# A nanobody against a bacterial acyl-CoA hydrolase

The target is a bacterial acyl-CoA hydrolase: MQQELDSKTMQHHKLVLPEHMNHQGSLFGGYLLMWIDEVAYMTANLHFPGHRFVTIALDNVEFKHRIECGEIICFLALLEKQGNTSLTYRISVTGTREQSDKLLFETRVSFVSVDDKGKKVLLKI

The starting nanobody, numbered sequentially along its chain: QVQLVESGGGLVQSGDSLRLSCTASGRTDSILFIGWYRQAPGKRRELVADILNNGRTDYADSVKGRFTISRDNTKDTVYLQMNSLKPEDTAVYYCNAYSLRTHTLYWGKGTQVTVSS

Structure prediction before any mutation:
């Protein structure tokens, strides 16, 4: 089957802890967005080793679903677009256990490949 | 590559107000958020408030309604206005920032806030 052709997608799980909670009992936005950038960045480095990636866009979509303490959430990273010097990943955050496969949050992260001086560098295949 | 300097700490009495500042310097053009943490003696460091690059703010339950996080027009300085201070607010206060350029969380050295009864 197409398991090796699915290398464009990566999964990562995170346990949501009490220290991550705001006054409404939901995950602080900073933690969620940081984890999204980290997952996308790790995925980009695994897909395209040897590159320095800078995040140039991260959609700050409104947080409509609560993510509560004790949840195990799953980040699914899909390479959606590849340019000459840029990548765009779709990051989907889903619940597990009681909220199995429920889409809790989704956004896109765009990178540019750069050299040590910040100048754009072509992606190597 | 980002340096953070906190200021505004001090010794105050219960019920007083205090305003902390966090000034970022260096490569600040891609900061995703700035957060304020505190750590009291013998306790874990806890997040008390954050402000995202789009202006969204949030607070821990322990400070909601008493503390306000805000940002100046340059987005290089973030404030924590602390009203109705209690002895339980005594801690070292740290700011941090996450950079989308380096994918790294940077921390300040902290500023002491002491609230006497």
């Amino acid at each position: 089957m197409q398991q090796e052709l699915d290398s464009k997608t990566m999964q990562h799980h995170k346990l949501v802890l009490p220290e991550h909670m705001n006054h409404q009992g939901s995950l602080f936005g900073g933690y969620l967005l940081m984890w999204i950038d980290e997952v996308a960045y790790m995925t980009a480095n695994l897909h395209f080793p040897g590159h320095r990636f800078v995040t140039i866009a991260l959609d700050n979509v409104e947080f409509k679903h609560r993510i509560e303490c004790g949840e195990i959430i799953c980040f699914l990273a899909l390479l959606e677009k590849q340019g000459n010097t840029s990548l765009t990943y779709r990051i989907s955050v889903t619940g597990t256990r009681e909220q199995s496969d429920k889409l809790l949050f989704e956004t896109r992260v765009s990178f540019v490949s750069v050299d040590d001086k910040g100048k754009k560098v072509l992606l190597k295949i | 590559q980002v340096q953070l300097v906190e200021s505004g700490g001090g010794l105050v009495q219960s019920g007083d107000s205090l305003r902390l500042s966090c000034t970022a310097s260096g490569r600040t053009d891609s900061i995703l958020f700035i957060g304020w943490y505190r750590q009291a003696p013998g306790k874990r460091r806890e997040l008390v408030a954050d402000i995202l690059n789009n202006g969204r703010t949030d607070y821990a339950d322990s400070v909601k309604g008493r503390f306000t996080i805000s940002r100046d027009n340059t987005k290089d300085t973030v404030y924590l206005q602390m009203n109705s201070l209690k002895p339980e607010d005594t801690a070292v206060y740290y700011c941090n920032a996450y950079s989308l350029r380096t994918h790294t969380l940077y921390w300040g050295k902290g500023t002491q806030v002491t609230v006497s009864s």

Every structure and outcome here comes from computer prediction, and none has been measured in an assay.

## CDR2 and the target's Phe28

The first step puts phenylalanine in place of the binder's Asp50 and alanine in place of Asp58. Both aspartates touch the target's Phe28; Asp50 also hydrogen-bonds to the Gly30 backbone, and Asp58 to Asn22 and His23. Per the model, the pair probably leaves recognition intact, so the starting design remains the reference, the best design so far. Those hydrogen bonds disappear, but both new residues touch Phe28, and Phe50 also meets Gly30. Nonpolar contact may offset the loss.

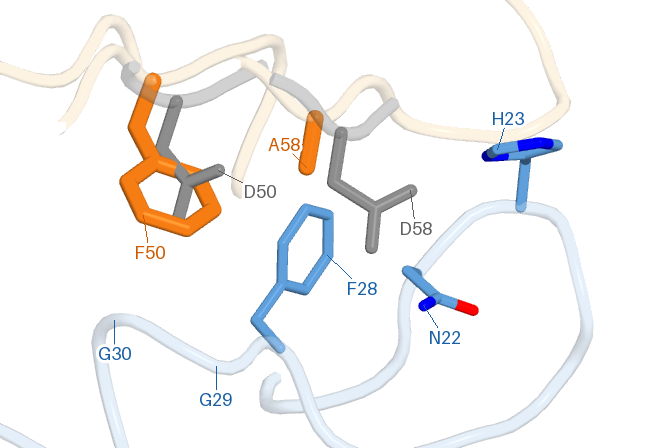
Phe50 and Ala58 near the target's Asn22, His23, Phe28 and Gly30, with old side chains gray, new ones orange and target residues blue. The close-ups each come from a single predicted structure, whose polar contacts are dashed; the description keeps to bonds found in a majority of the models.

## CDR3 and CDR1 along the target's helix and strand

Next comes phenylalanine in place of the binder's Tyr98, which lies against the target's helical Met34 and Asp37 and hydrogen-bonds to Asp37. With this mutation, the binder is predicted to bind far more loosely. No reliable bound structure emerges, but the only chemical difference is the missing hydroxyl, which suggests that its hydrogen bond matters.

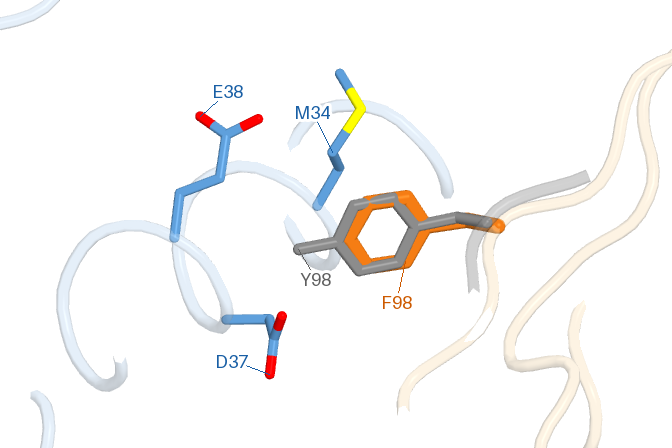
Phenylalanine in place of Tyr98, near the target's Met34, Asp37 and Glu38.

Leucine in place of the binder's Ile31 alters a CDR1 residue with no consistent target contact. In terms of predicted binding, this is neither a gain nor a loss, and the reference stands. Leucine also stays clear of the target, which probably explains the tolerance.

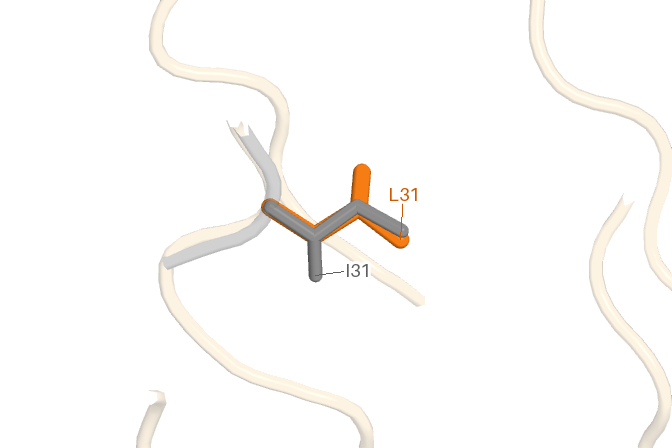
Leucine in place of Ile31, with no target residue close enough to draw.

Methionine in place of the binder's Tyr98 again changes the partner of the target's Met34 and Asp37. This variant appears in the model to fall far short of the reference, and its placement on the target is uncertain. A flexible, greasy chain presumably cannot replace a rigid ring that donates a hydrogen bond.

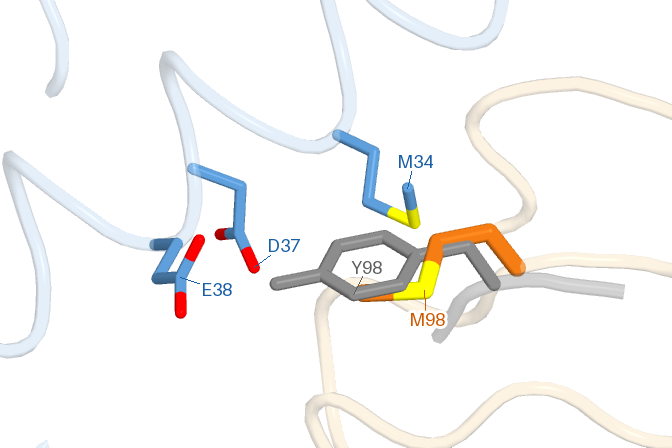
Methionine in place of Tyr98, near the target's Met34, Asp37 and Glu38.

Leucine in place of the binder's Arg101 changes the CDR3 residue resting on Val54, in a target strand. The mutation seems highly favorable to predicted binding, and this variant becomes the reference. Leucine keeps the Val54 contact, while the binder's Asp58 gains a hydrogen bond to the target's Gly29 backbone. Valine's nonpolar surface likely suits leucine better than arginine, whose charge is costly to shield from water.

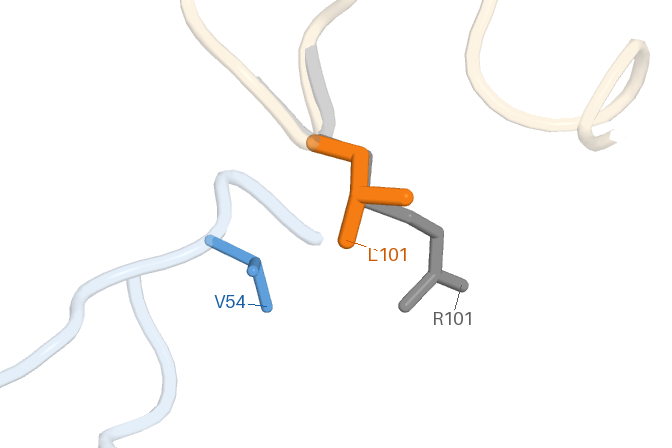
Leucine in place of Arg101, beside the target's Val54.

Tyrosine in place of the binder's Leu32 enlarges a CDR1 residue that touches the target's Leu33 and Leu58. In this variant, predicted recognition is much poorer, and the mutation is dropped. The model finds no dependable binding arrangement, so it is only a guess that the ring is too bulky for this nonpolar spot.

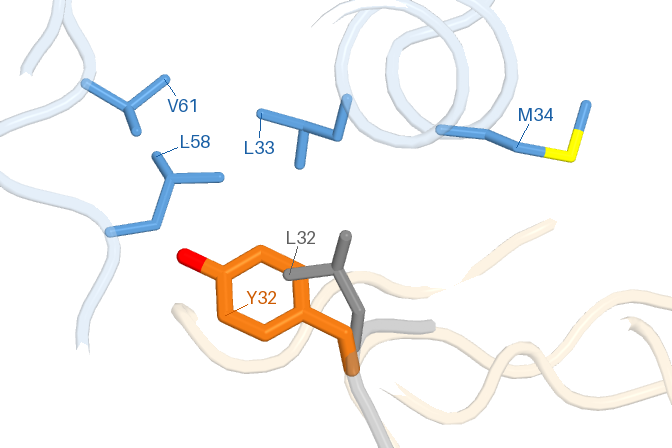
Tyrosine in place of Leu32, near the target's Leu33, Met34, Leu58 and Val61.

## CDR2 and its neighbors against the target's loops

This step combines arginine in place of the binder's Asn54, which grazes the target's Asn60, with isoleucine in place of CDR3's Leu105, which touches the target's Met34. Per the model, recognition probably stays as it is, and neither mutation is kept. Arg54 lies against Asn60 and hydrogen-bonds to the target's Leu58 backbone, while Ile105 still meets Met34. An added hydrogen bond evidently need not improve a design.

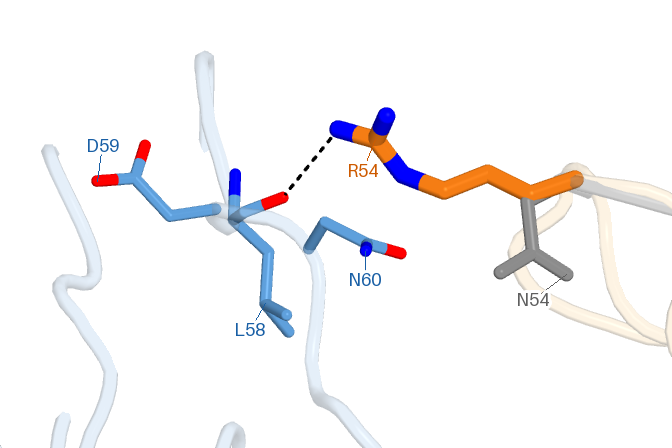
Arginine in place of Asn54, near the target's Leu58, Asp59 and Asn60.

Threonine in place of the binder's Asp58 changes a residue that touches the target's Phe28 and hydrogen-bonds to Asn22 and the Gly29 backbone. Once threonine is introduced, the binder is expected to bind much more loosely. Only the Phe28 contact survives at this position, and the binder's Asp50 also loses its hold on Phe28 and Gly30. The two aspartates may work together. Alanine was tolerated at 58 earlier, but alongside Phe50, which may have compensated.

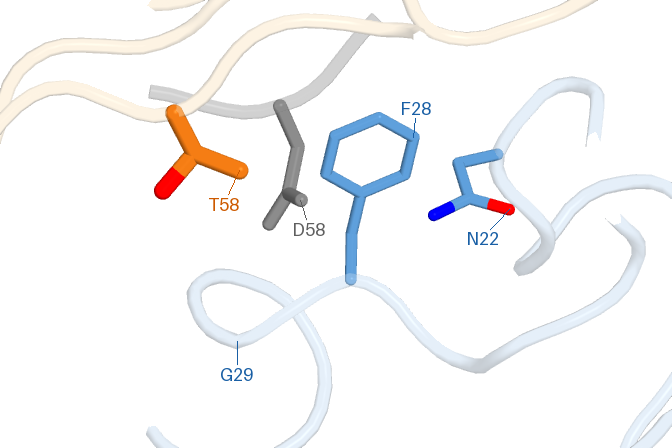
Threonine in place of Asp58, near the target's Asn22, Phe28 and Gly29.

Next, the binder takes leucine in place of Phe33, which touches the target's Gly30 and Met34, and tryptophan in place of Leu52, which touches the target's Gly29, Leu33 and Phe63. For predicted binding, this is a large setback from the reference. Both positions keep their partners, though the binder's Asp58 loses its bond to Gly29. The contacts do not clearly explain so large a drop, and neither mutation can be blamed alone.

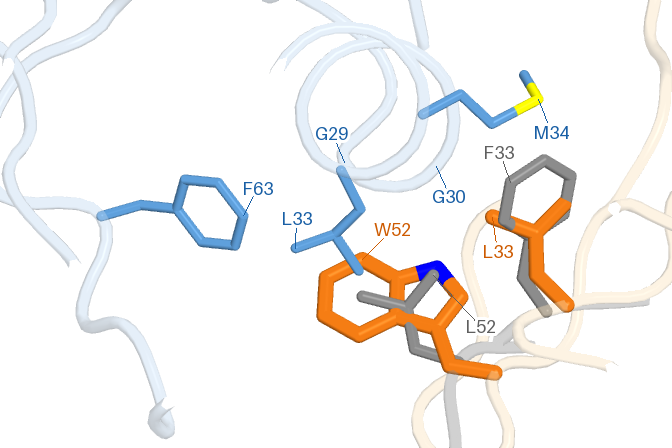
Leu33 and Trp52 of the binder, near the target's Gly29, Gly30, Leu33, Met34 and Phe63.

Asparagine in place of the binder's Tyr59 alters a residue whose backbone hydrogen-bonds to the target's His23. With asparagine there, the modelled binder appears to match the reference, which is retained. The same bonds persist, probably because main-chain atoms can make them without the tyrosine ring.

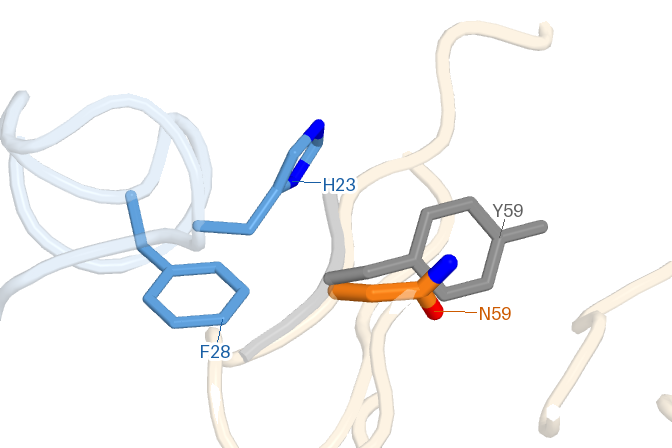
Asparagine in place of Tyr59, near the target's His23 and Phe28.

## CDR3 around the target's Asp37 and Thr55

Phenylalanine in place of the binder's Tyr98, the partner of the target's Met34 and Asp37, now enters the reference carrying Leu101. It seems strongly unfavorable to predicted binding here too. This time the structure can be read: the ring still touches both residues, but the hydrogen bond to Asp37 is gone. That strengthens the case for the hydroxyl.

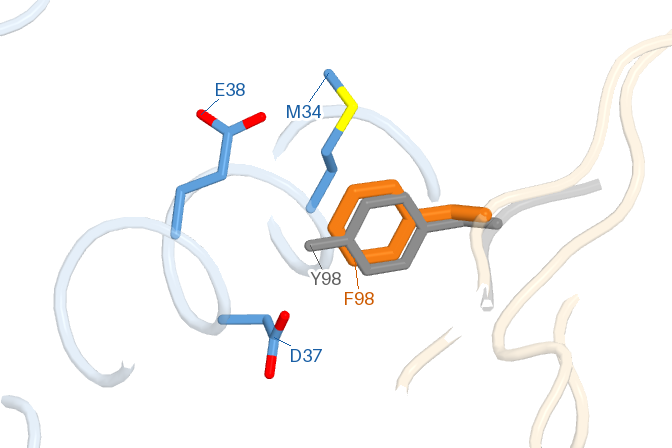
Phenylalanine in place of Tyr98, beside the target's Met34, Asp37 and Glu38.

Asparagine in place of the binder's Tyr98 offers the target's Met34 and Asp37 a small polar side chain. In this variant, computed recognition is far poorer. Asn98 only brushes those residues, and the binder's Leu100 loses contact with Asp37. Asparagine can donate hydrogen bonds but is probably too short, so the position seems to need both reach and a donor.

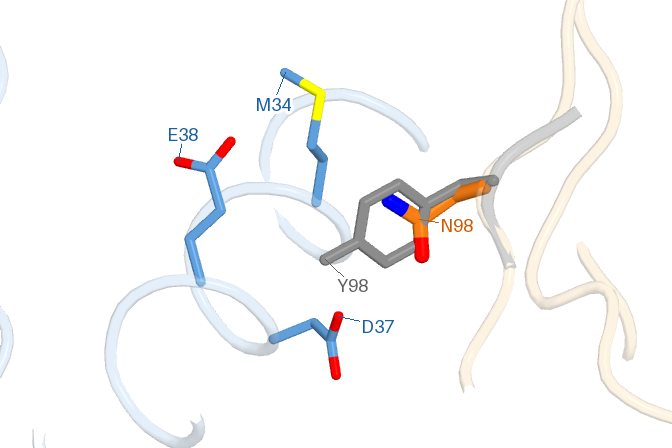
Asparagine in place of Tyr98, near the target's Met34, Asp37 and Glu38.

Arginine in place of the binder's Leu100 changes a residue that touches the target's Asp37 and Thr55 and pairs its backbone with that of Thr55. Per the model, this probably impairs recognition, and leucine stays. Arg100 keeps the pairing and adds hydrogen bonding to Thr55, yet leaves Asp37 despite their opposite charges. The binder's Leu32 also loses the target's Leu33 and Leu58, so lost packing may outweigh the polar gains.

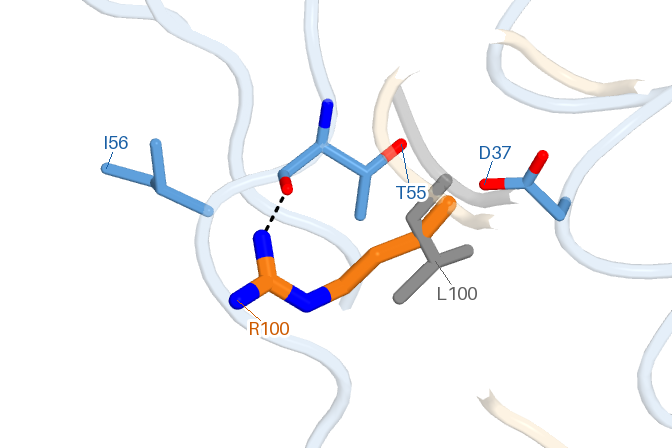
Arginine in place of Leu100, near the target's Asp37, Thr55 and Ile56.

## The margins of the interface and CDR2

This step pairs threonine in place of the binder's Ile34, in CDR1, with aspartate in place of Thr102, in CDR3. Neither original residue consistently touches the target. With both mutations, the binder is predicted to bind more tightly, and it becomes the reference. The new residues make no lasting contact either, but the binder's Asn53 and Asn54 gain hydrogen bonds to the target's Asn60, while its Leu32 and Asp58 each give up a contact. The benefit may come indirectly through loop positioning, and it cannot be assigned to either mutation.

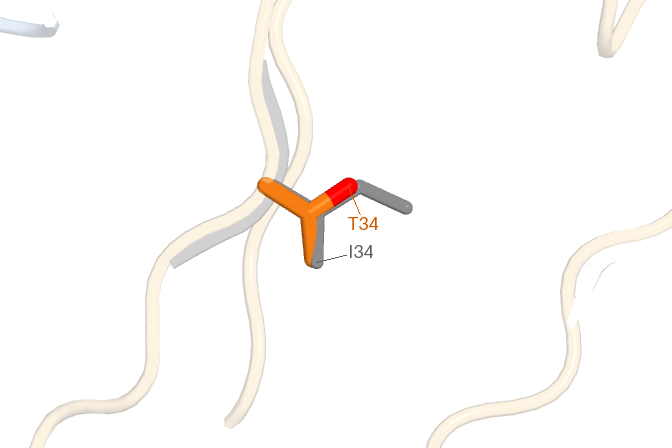
Threonine in place of Ile34, with no target residue close enough to draw.

The binder then takes serine in place of Arg56, which touches the target's Phe63, and tyrosine in place of Asp58, which hydrogen-bonds to Asn22 and His23 and touches Phe28. In terms of predicted binding, this falls far behind the reference and is discarded. Ser56 loses touch with the target, Tyr58 retains only Phe28, and hydrogen bonding to the target's Asn60 diminishes. Losing the aspartate's bonds may hurt, as with threonine, but serine could share the blame.

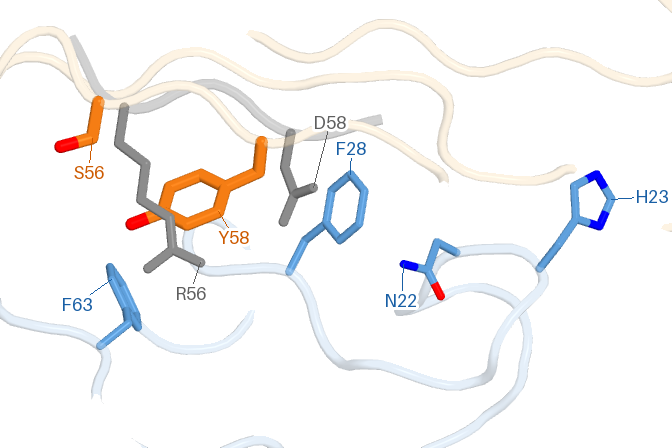
Ser56 and Tyr58 near the target's Asn22, His23, Phe28 and Phe63.

## The whole interface

The best design carries Thr34, Leu101 and Asp102. It has a confidently modelled interface and is predicted to bind far better than the start.

Its sequence is: QVQLVESGGGLVQSGDSLRLSCTASGRTDSILFTGWYRQAPGKRRELVADILNNGRTDYADSVKGRFTISRDNTKDTVYLQMNSLKPEDTAVYYCNAYSLLDHTLYWGKGTQVTVSS

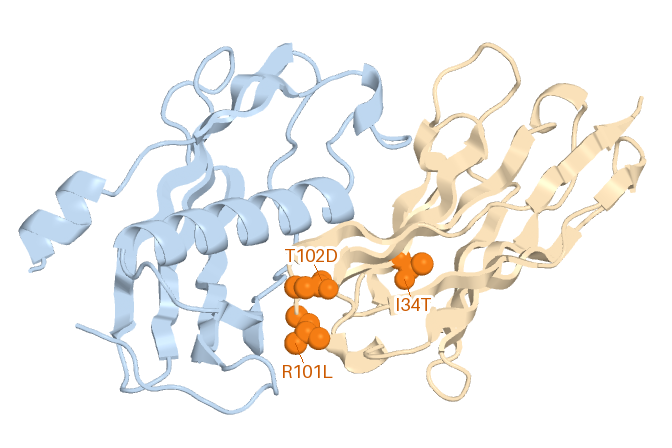
The final complex, with the target pale blue, the binder pale orange and side chains that differ from the start as orange spheres.

Against this target, the predictions favor tyrosine at binder position 98, where a ring meets the target's Met34 and a hydroxyl reaches Asp37. They favor nonpolar leucine at 101 against Val54, at 100 against Asp37 and Thr55, and at 32 against the target's Leu33. The binder's His103 also bonds to Asp37, though it was never varied.

Around the target's Asn22, His23 and Phe28, the predictions favor keeping the binder's Asp58 with Asp50, although Ala58 with Phe50 does about as well. The binder's Phe33, Leu52 and Arg56 are best retained, on the evidence of paired mutations only, and Thr34 and Asp102 are favored together. Positions 31, 54, 59 and 105 tolerate the replacements tried. The changes to avoid are removing Tyr98's hydroxyl, putting tyrosine at 32 or arginine at 100, and giving up Asp58's hydrogen bonds without compensation.